# Reshaping a nanobody against a PAS domain S-box protein

The target was a PAS domain S-box protein from Nostocales, or possibly just one domain of it.

Target sequence: MCLELEPSQNILQSGQNQTLKSVKIDAKILQSLQLMLRGDRVAFVELIECYLTETPRLVQDISTAITTQDAQTLLNTAHQLKSSSASVGAIALAQLCKVLEAQGCSSKLENSLELISQLYQEYEQVKTALEKELAKEIP

Starting nanobody: EVQLVESGGGVVQPGGSLRLSCVASRITVSDEAMAWYRQTPGNQRDWLATILELGFTIYADSVKGRFTVSRDNAKNTVYLQMNSLRPEDTALYYCRDLLRDYWGQGTLVTVSS

Predicted structure:
């Protein structure tokens, strides 16, 4: 059951002509995660490491779904990666996954091949940023 | 009907700069993931850069540090600033609305000495 494609109706103002965002991990989201874990550094590190361990498989599955024109797998896997990326503050990656999810929902996979490069590039930036955050937590 | 119109292409010497524009109608560029691609004869279109709805940007390694994607919401326009141009950057450049899968007609950039 696919929801109708939404053209980014969220009201978060991006502000007129603001400096373009280059930050790959939202520090406020990471802070919120740390507060929810009550400052438990081990649990925080484990969550980030779990994300980093699982995400390469999700990225590969998305790539394979696009190349084999498997719209349902693309939809489901992009949705999963969108959610996990938002949870760790990887908002740009989550937004890219929203595009991928929509393409799986509409079954317009022919032009999704070009999104694979964007996905790998963004994931590499997210990985680098999260590894830096993990380094801060290891005394 | 959604229309994307690229402009700003031309002939430039190696090391030079150009700024491409993509003016959109019937969509609001700040609500869309917008991207730039290029194509050389006989090859597939290559992705270069994307600007996402919240303003995050993503770049292909081949252009990172030389190209900058941006937008002007008041003019409903997406830009590609291209610096340190090389002969290998010679191509037809397209903008694309990723969510709705619309393409512009392209604008030609030629980098030659």
């Amino acid at each position: 059951m696919c929801l109708e494609l939404e053209p980014s109706q969220n009201i978060l103002q991006s502000g007129q002509n603001q400096t373009l965002k280059s930050v790959k991990i939202d520090a406020k989201i990471l802070q919120s995660l740390q507060l929810m874990l009550r400052g438990d550094r081990v649990a925080f590190v484990e969550l980030i490491e779990c994300y980093l361990t699982e995400t390469p498989r999700l990225v590969q599955d998305i790539s394979t779904a696009i190349t084999t024109q498997d719209a349902q797998t693309l939809l489901n896997t992009a949705h999963q990666l969108k959610s996990s990326s938002a949870s760790v503050g990887a908002i740009a990656l989550a937004q890219l996954c929203k595009v991928l999810e929509a393409q799986g929902c509409s079954s317009k996979l022919e032009n999704s091949l070009e999104l694979i490069s964007q996905l790998y590039q963004e994931y590499e930036q997210v990985k680098t940023a999260l590894e830096k955050e993990l380094a801060k937590e290891i005394p | 009907e959604v229309q994307l119109v690229e402009s700003g292409g031309g002939v430039v010497q190696p090391g030079g700069s150009l700024r491409l524009s993509c003016v959109a109608s019937r969509i609001t560029v700040s609500d869309e993931a917008m991207a730039w691609y290029r194509q050389t004869p006989g090859n597939q279109r290559d992705w270069l850069a994307t600007i996402l709805e919240l303003g995050f940007t993503i770049y292909a390694d081949s252009v990172k540090g030389r190209f900058t994607v941006s937008r002007d919401n008041a003019k409903n326009t997406v830009y590609l600033q291209m610096n340190s141009l090389r002969p290998e950057d010679t191509a037809l450049y397209y903008c694309r609305d990723l969510l709705r899968d619309y393409w512009g007609q392209g604008t030609l950039v030629t980098v030659s000495s």

Every structure and binding effect described here came from calculation, and none was measured.

## CDR2 and the surface around target Q95

The first variant combined L54Y, I58V and Y59L in the nanobody's CDR2 loop (numbered sequentially along the chain). L54 had rested against target Q95, while I58 and Y59 only grazed the target, both near its Q121. The result was a predicted loss. No reliable bound structure emerged, so the contacts could not explain why.

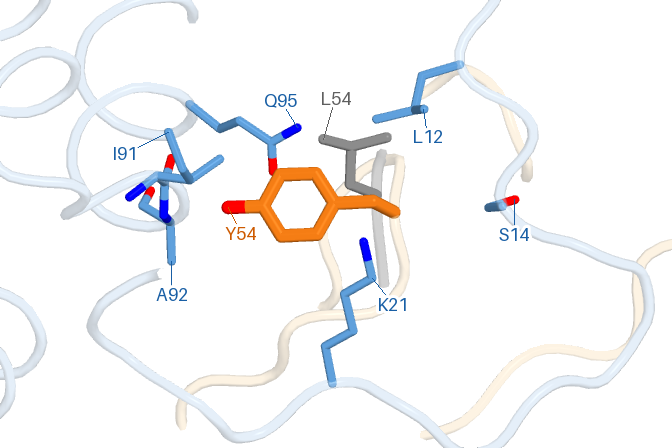
L54Y laid onto the earlier pose near target I91, A92 and Q95, with the old side chain gray, the new one orange and target residues blue. Throughout, dashed lines are the polar contacts of just the one model drawn; the text goes by what most predictions agree on, which may be fewer bonds.

Next, L52F and L54E replaced two leucines that lay against target Q95, with L52 also reaching target A92. This variant ranked lower and could not be placed on the target with confidence. The starting nanobody remained the working design.

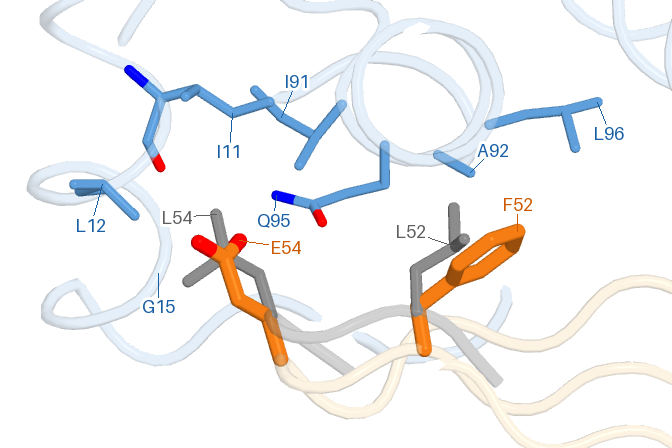
L54E and L52F beside target A92, Q95 and L96.

G55Y was paired with R100Q in CDR3. The glycine had brushed target K21, and the arginine had no lasting partner. Computed binding went down, and the pose was uncertain. Glycine allows tight turns and takes little room, so a tyrosine may have disturbed the loop.

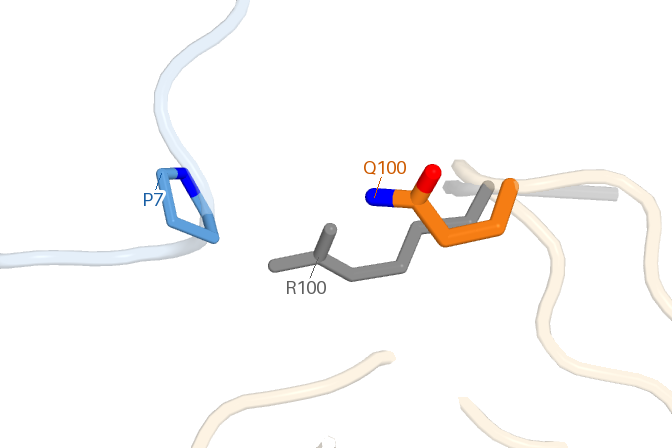
R100Q laid onto the earlier pose near target P7.

Another variant joined L52F, F56Y and T57S. L52 had touched target A92 and Q95, F56 had covered target K21, I91 and A92, and the T57 backbone had hydrogen-bonded to target K24. The calculation favored the set, which became the working design.

In a shifted pose, F52 lay against target Q95 and L96. Y56 stayed on target I91 and A92 and added a hydrogen bond to target D26, while S57 bonded backbone to backbone with target K21. Broader nonpolar contact and the new tyrosine hydroxyl could both have helped, but their shares could not be separated.

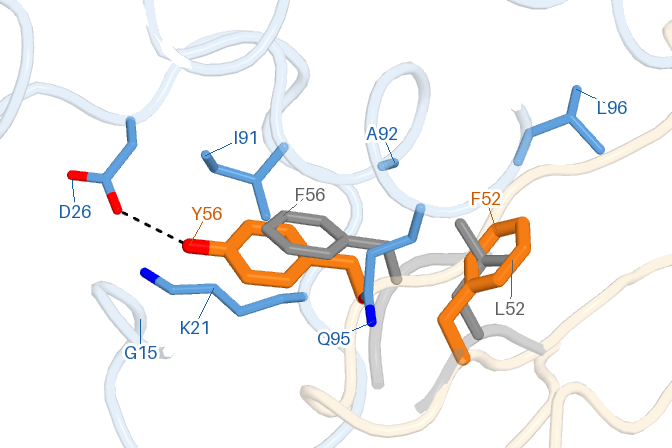
F56Y and L52F among target D26, I91, A92, Q95 and L96.

## The patches at target V99 and K21

A33P in CDR1 came with L98I in CDR3. A33 had skimmed target V99, and L98 had leaned on target L115. The pair was predicted to be harmful and was dropped. Although P33 settled against target V99, the pose moved, I98 lacked the contact with target L115, and binder L99 left target A102. Isoleucine branches closer to the backbone than leucine, which may have spoiled the fit.

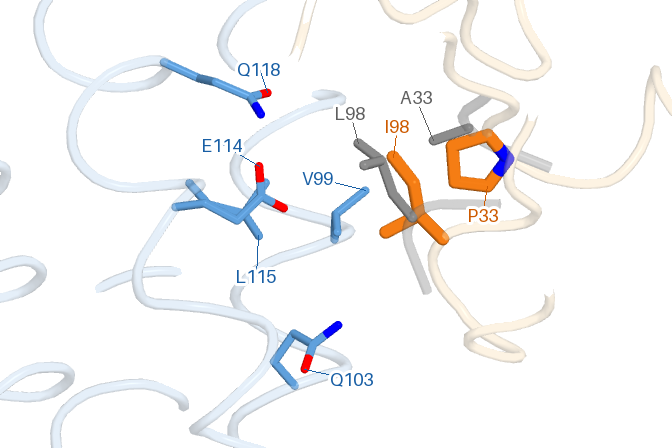
L98I and A33P with target V99, Q103 and L115.

D31Y and S57W changed a CDR1 aspartate with no regular contact and the serine whose backbone bonded to target K21. Computed binding went up, and both substitutions were carried forward. W57 preserved the backbone bond and spread its rings over target K21 and S22, while binder Y56 and Y59 picked up target V23 and K24, respectively. Y31 still had no steady partner, making the tryptophan the likelier contributor, though it was not tested alone.

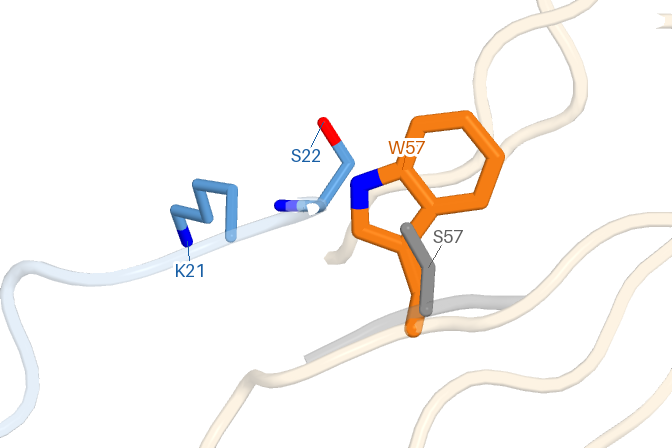
S57W beside target K21 and S22.

## The CDR2 rings and the contacts at target N111

The reversal F52L was tried with Y59R. F52 had spanned target Q95, L96 and V99, while Y59 had lain against target K24 and Q125, its backbone bonding to the latter. The predicted loss was large, with no dependable pose. Removing both rings may have cost too much packing, and arginine would also have brought positive charge near target K24.

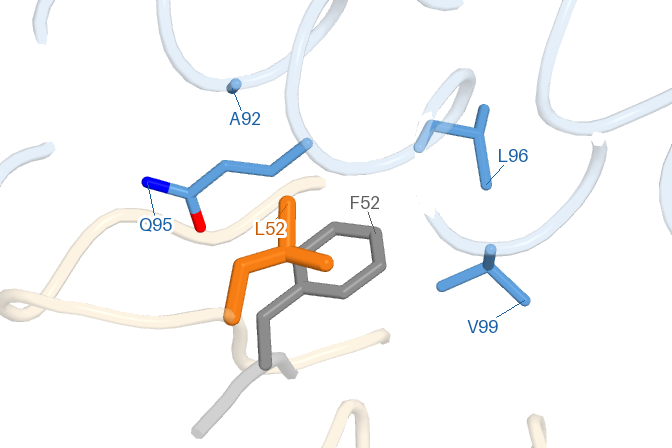
F52L with target A92, Q95, L96 and V99.

Y56P, R96Y and L98T came together. Y56 had touched target V23, I91 and A92 and bonded to target D26. R96 had formed a salt bridge with target E114 and a hydrogen bond to the target's N111 backbone, and L98 had met target Q103 and L115. The variant ranked far lower. Its placement was unresolved, but losing a ring, a charge pair and a nonpolar contact at once offered several possible causes.

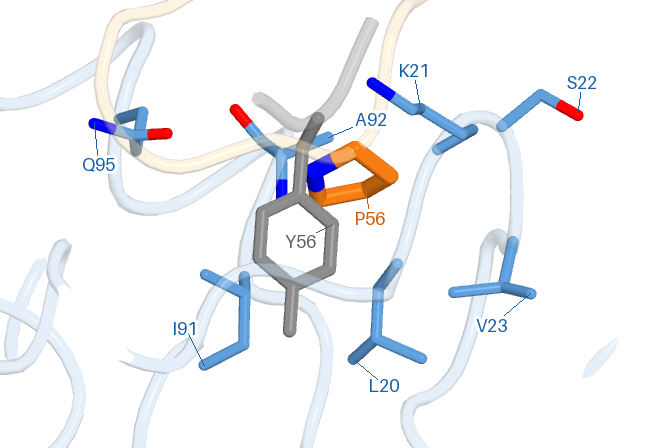
Y56P laid onto the earlier pose near target V23, I91 and A92.

T50S and D101L altered residues that hydrogen-bonded to target Q118 and N111, respectively. The calculation strongly disfavored them and gave no trustworthy complex. Serine retained a hydroxyl but lacked the methyl group that may have oriented it, and leucine's side chain could not hydrogen-bond at all. Either might have mattered.

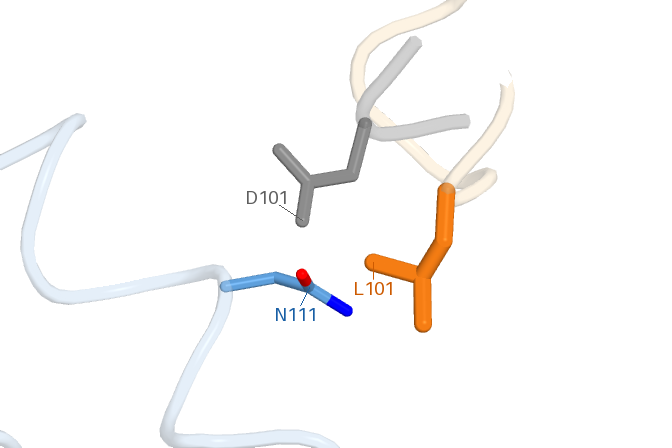
D101L next to target N111.

G55K, Y56T and Y59E were then made in CDR2. G55 had lightly touched target L20, K21 and Q95, Y56 had occupied the patch at target I91 and A92, and Y59 had met target K24 and Q125. Computed binding fell steeply. There was no clear pose to inspect, though the removal of both tyrosine rings was a plausible cause.

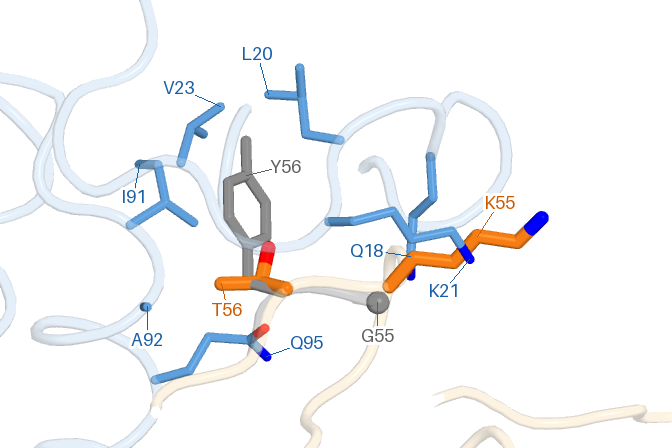
Y56T and G55K laid onto the earlier pose near target L20, K21, I91 and A92.

G55Y returned alongside D101T, replacing the glycine near target L20 and the aspartate bonded to target N111. This pair was predicted to be very harmful, and its binding geometry was left in doubt. A second loss involving Y55 cast suspicion on bulk there, without clearing the threonine.

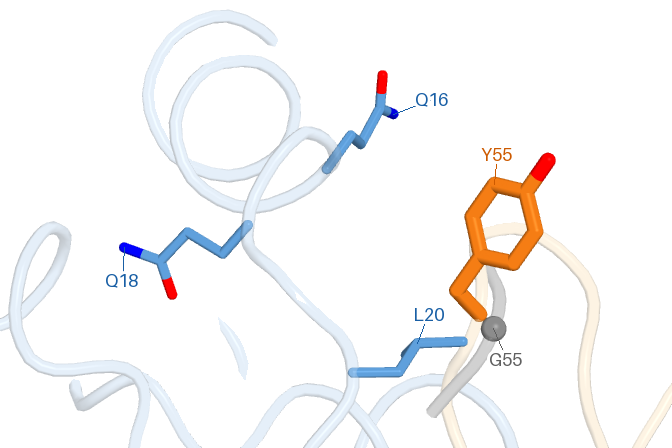
G55Y near target Q16, Q18 and L20.

## The helix face at target L96 and V99

A33G, F52Y and I58M were tested as a set. A33 had sat at the edge of target V99, F52 on target Q95, L96 and V99, and I58 against target E122. A large predicted loss followed, without a credible pose. One possibility was that the added hydroxyl at binder position 52 suited this largely nonpolar patch poorly.

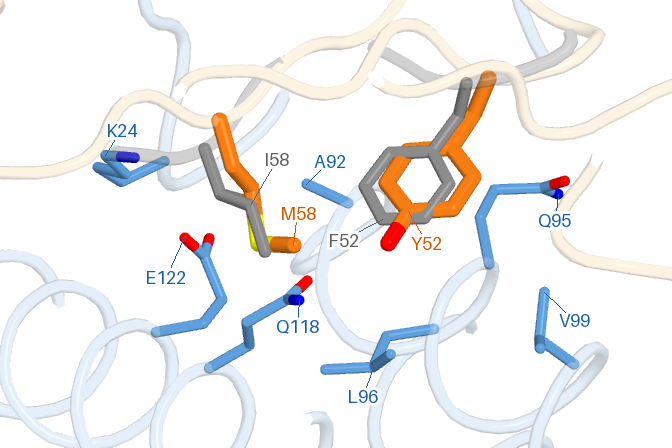
F52Y and I58M with target Q95, L96, V99 and E122.

T50N and F52R exchanged the threonine bonded to target Q118 and the phenylalanine on that same patch. The variant ranked far below the working design, which stayed as it was. No convincing structure was obtained, but burying a charge against target L96 and V99 would probably have been costly.

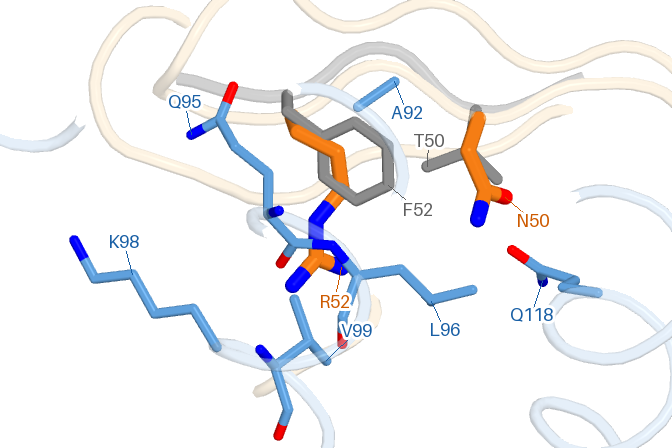
F52R and T50N laid onto the earlier pose near target L96, V99 and Q118.

## The CDR2 turn and CDR3

L54E, L98E and L99Y replaced three leucines. L54 had contacted target L12 and Q95, L98 had rested on target L115 with a backbone bond to target Q103, and L99 had touched target A102 and Q103. Together they gave a predicted gain and entered the working design.

E54 remained against target Q95. E98 kept its backbone bond and added a hydrogen bond to target Q118, whose amide is a natural partner for a carboxylate. Y99 covered target V99 and A102. These CDR3 contacts may have explained the gain. L54E had also appeared in an earlier losing pair, so its own effect stayed unclear.

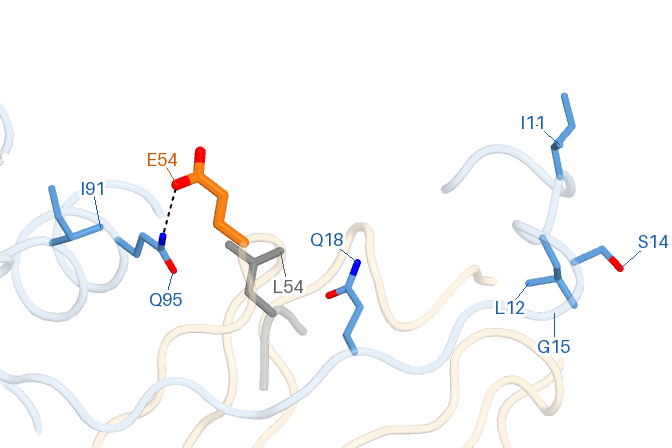
L54E with target L12, I91 and Q95.

G55Y was next combined with R96L. By now G55 shared a backbone hydrogen bond with target K21, and R96 still bonded to the target's N111 backbone. Computed binding dropped sharply. Y55 found target N17, Q18 and T19, but the pose shifted, separating binder F52 from target V99 and binder E54 from target Q95. L96 hardly reached target N111. The tyrosine may have gained its contacts at the expense of more useful ones, although the missing arginine bond could also have contributed.

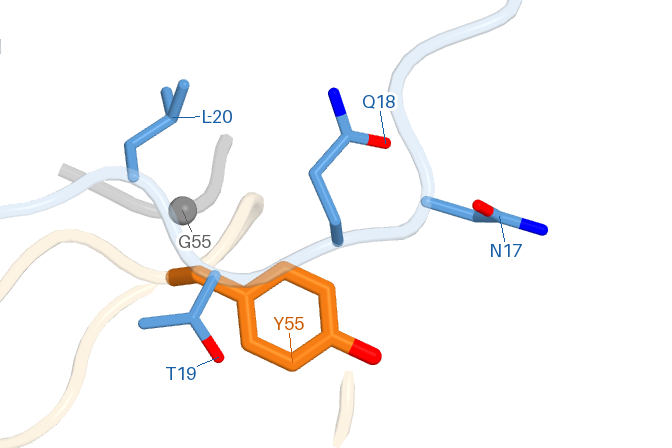
G55Y beside target N17, Q18, T19 and L20.

R100K and D101S changed neighbors in CDR3. R100 had no persistent contact, whereas D101 both touched and hydrogen-bonded to target N111. The pair was predicted to be helpful and was kept. K100 remained unengaged, S101 touched target N111 without the hydrogen bond, and the backbone of binder Y99 gained a bond to target Q103. A small serine may have let the loop settle where leucine and threonine had not, but other contacts were lost, so the explanation was incomplete.

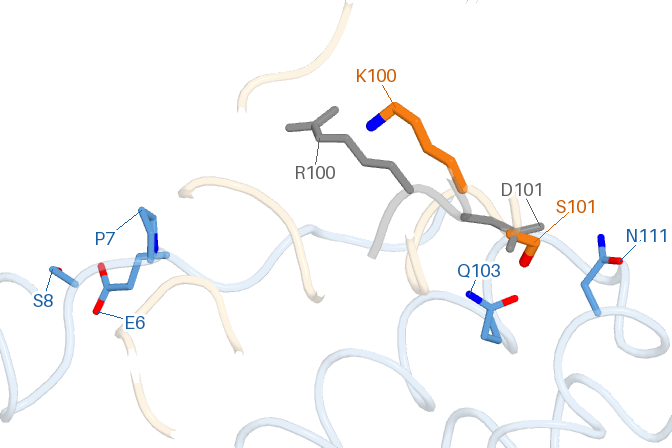
D101S and R100K with target P7, Q103 and N111.

## Aromatic side chains across both loops

F52W and S101Y enlarged the ring on target Q95, L96 and V99 and the serine beside target N111. They were heavily disfavored by the calculation and discarded. The pose could not be established, and crowding at either site was a reasonable guess.

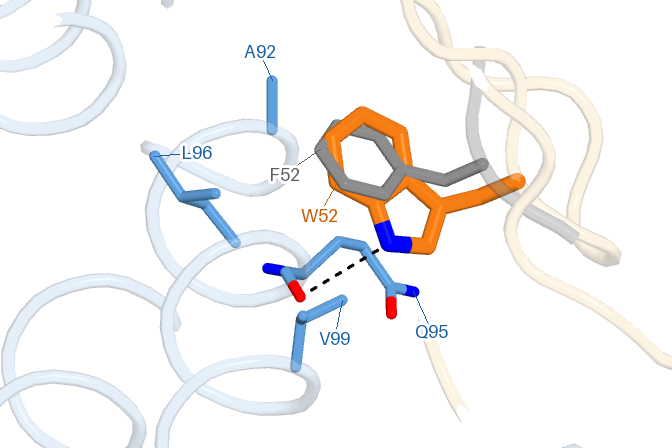
F52W among target A92, Q95, L96 and V99.

E54L, Y56F and Y99L restored three starting residues. E54 had met target K21 and Q95, Y56 had lain on target K21, I91 and A92, and Y99 had engaged target V99, A102 and Q103. The variant ranked much lower and lacked a well-defined pose. This suggested that at least one replaced side chain mattered in the working design, without revealing which.

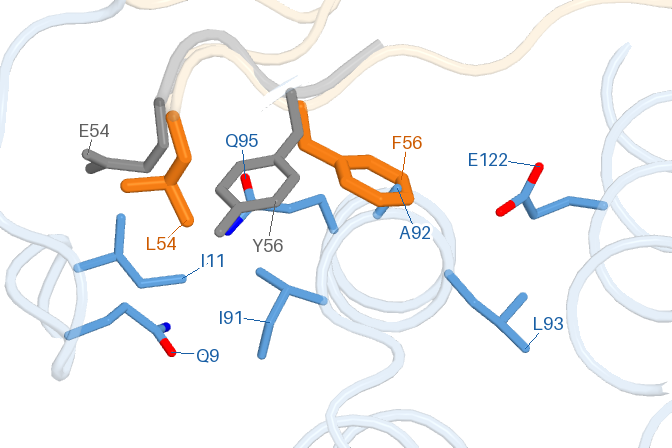
Y56F and E54L laid onto the earlier pose near target I91, A92 and Q95.

## The whole interface

The best design was the one produced by R100K and D101S, and it ranked far higher than the start. Its net substitutions were D31Y, L52F, L54E, F56Y, T57W, L98E, L99Y, R100K and D101S.

Final nanobody: EVQLVESGGGVVQPGGSLRLSCVASRITVSYEAMAWYRQTPGNQRDWLATIFEEGYWIYADSVKGRFTVSRDNAKNTVYLQMNSLRPEDTALYYCRDEYKSYWGQGTLVTVSS

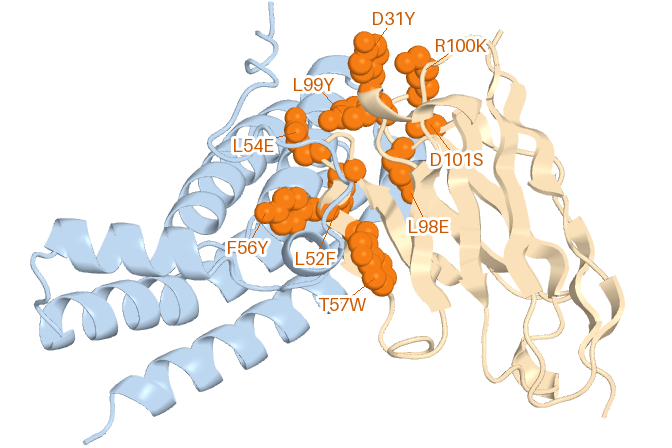
The final complex, with the target pale blue, the binder pale orange and side chains that differ from the start as orange spheres.

The predictions favored an aromatic binding surface: F52 on target Q95, L96 and V99, Y56 on target I91 and A92, W57 on target K21 and S22, Y59 on target K24 and Q125, and Y99 on target V99 and A102. Polar residues surrounded these rings, with binder T50 and E98 bonding to target Q118, binder R96 to the target's N111 backbone, and binder E54 lying against target Q95. The salt bridge from binder E53 to target K98 and the framework contacts of binder Y37, W47 and W103 completed the core, although those residues were never varied.

Because every variant carried several substitutions, the preferences at single positions were inferences. On that basis, the predictions favored phenylalanine at binder position 52 over smaller, larger or more polar residues, along with glycine at 55 and a small serine at 101. They disfavored combinations that put bulk at binder position 55, stripped the rings from 56 or 59, or gave up the arginine at 96.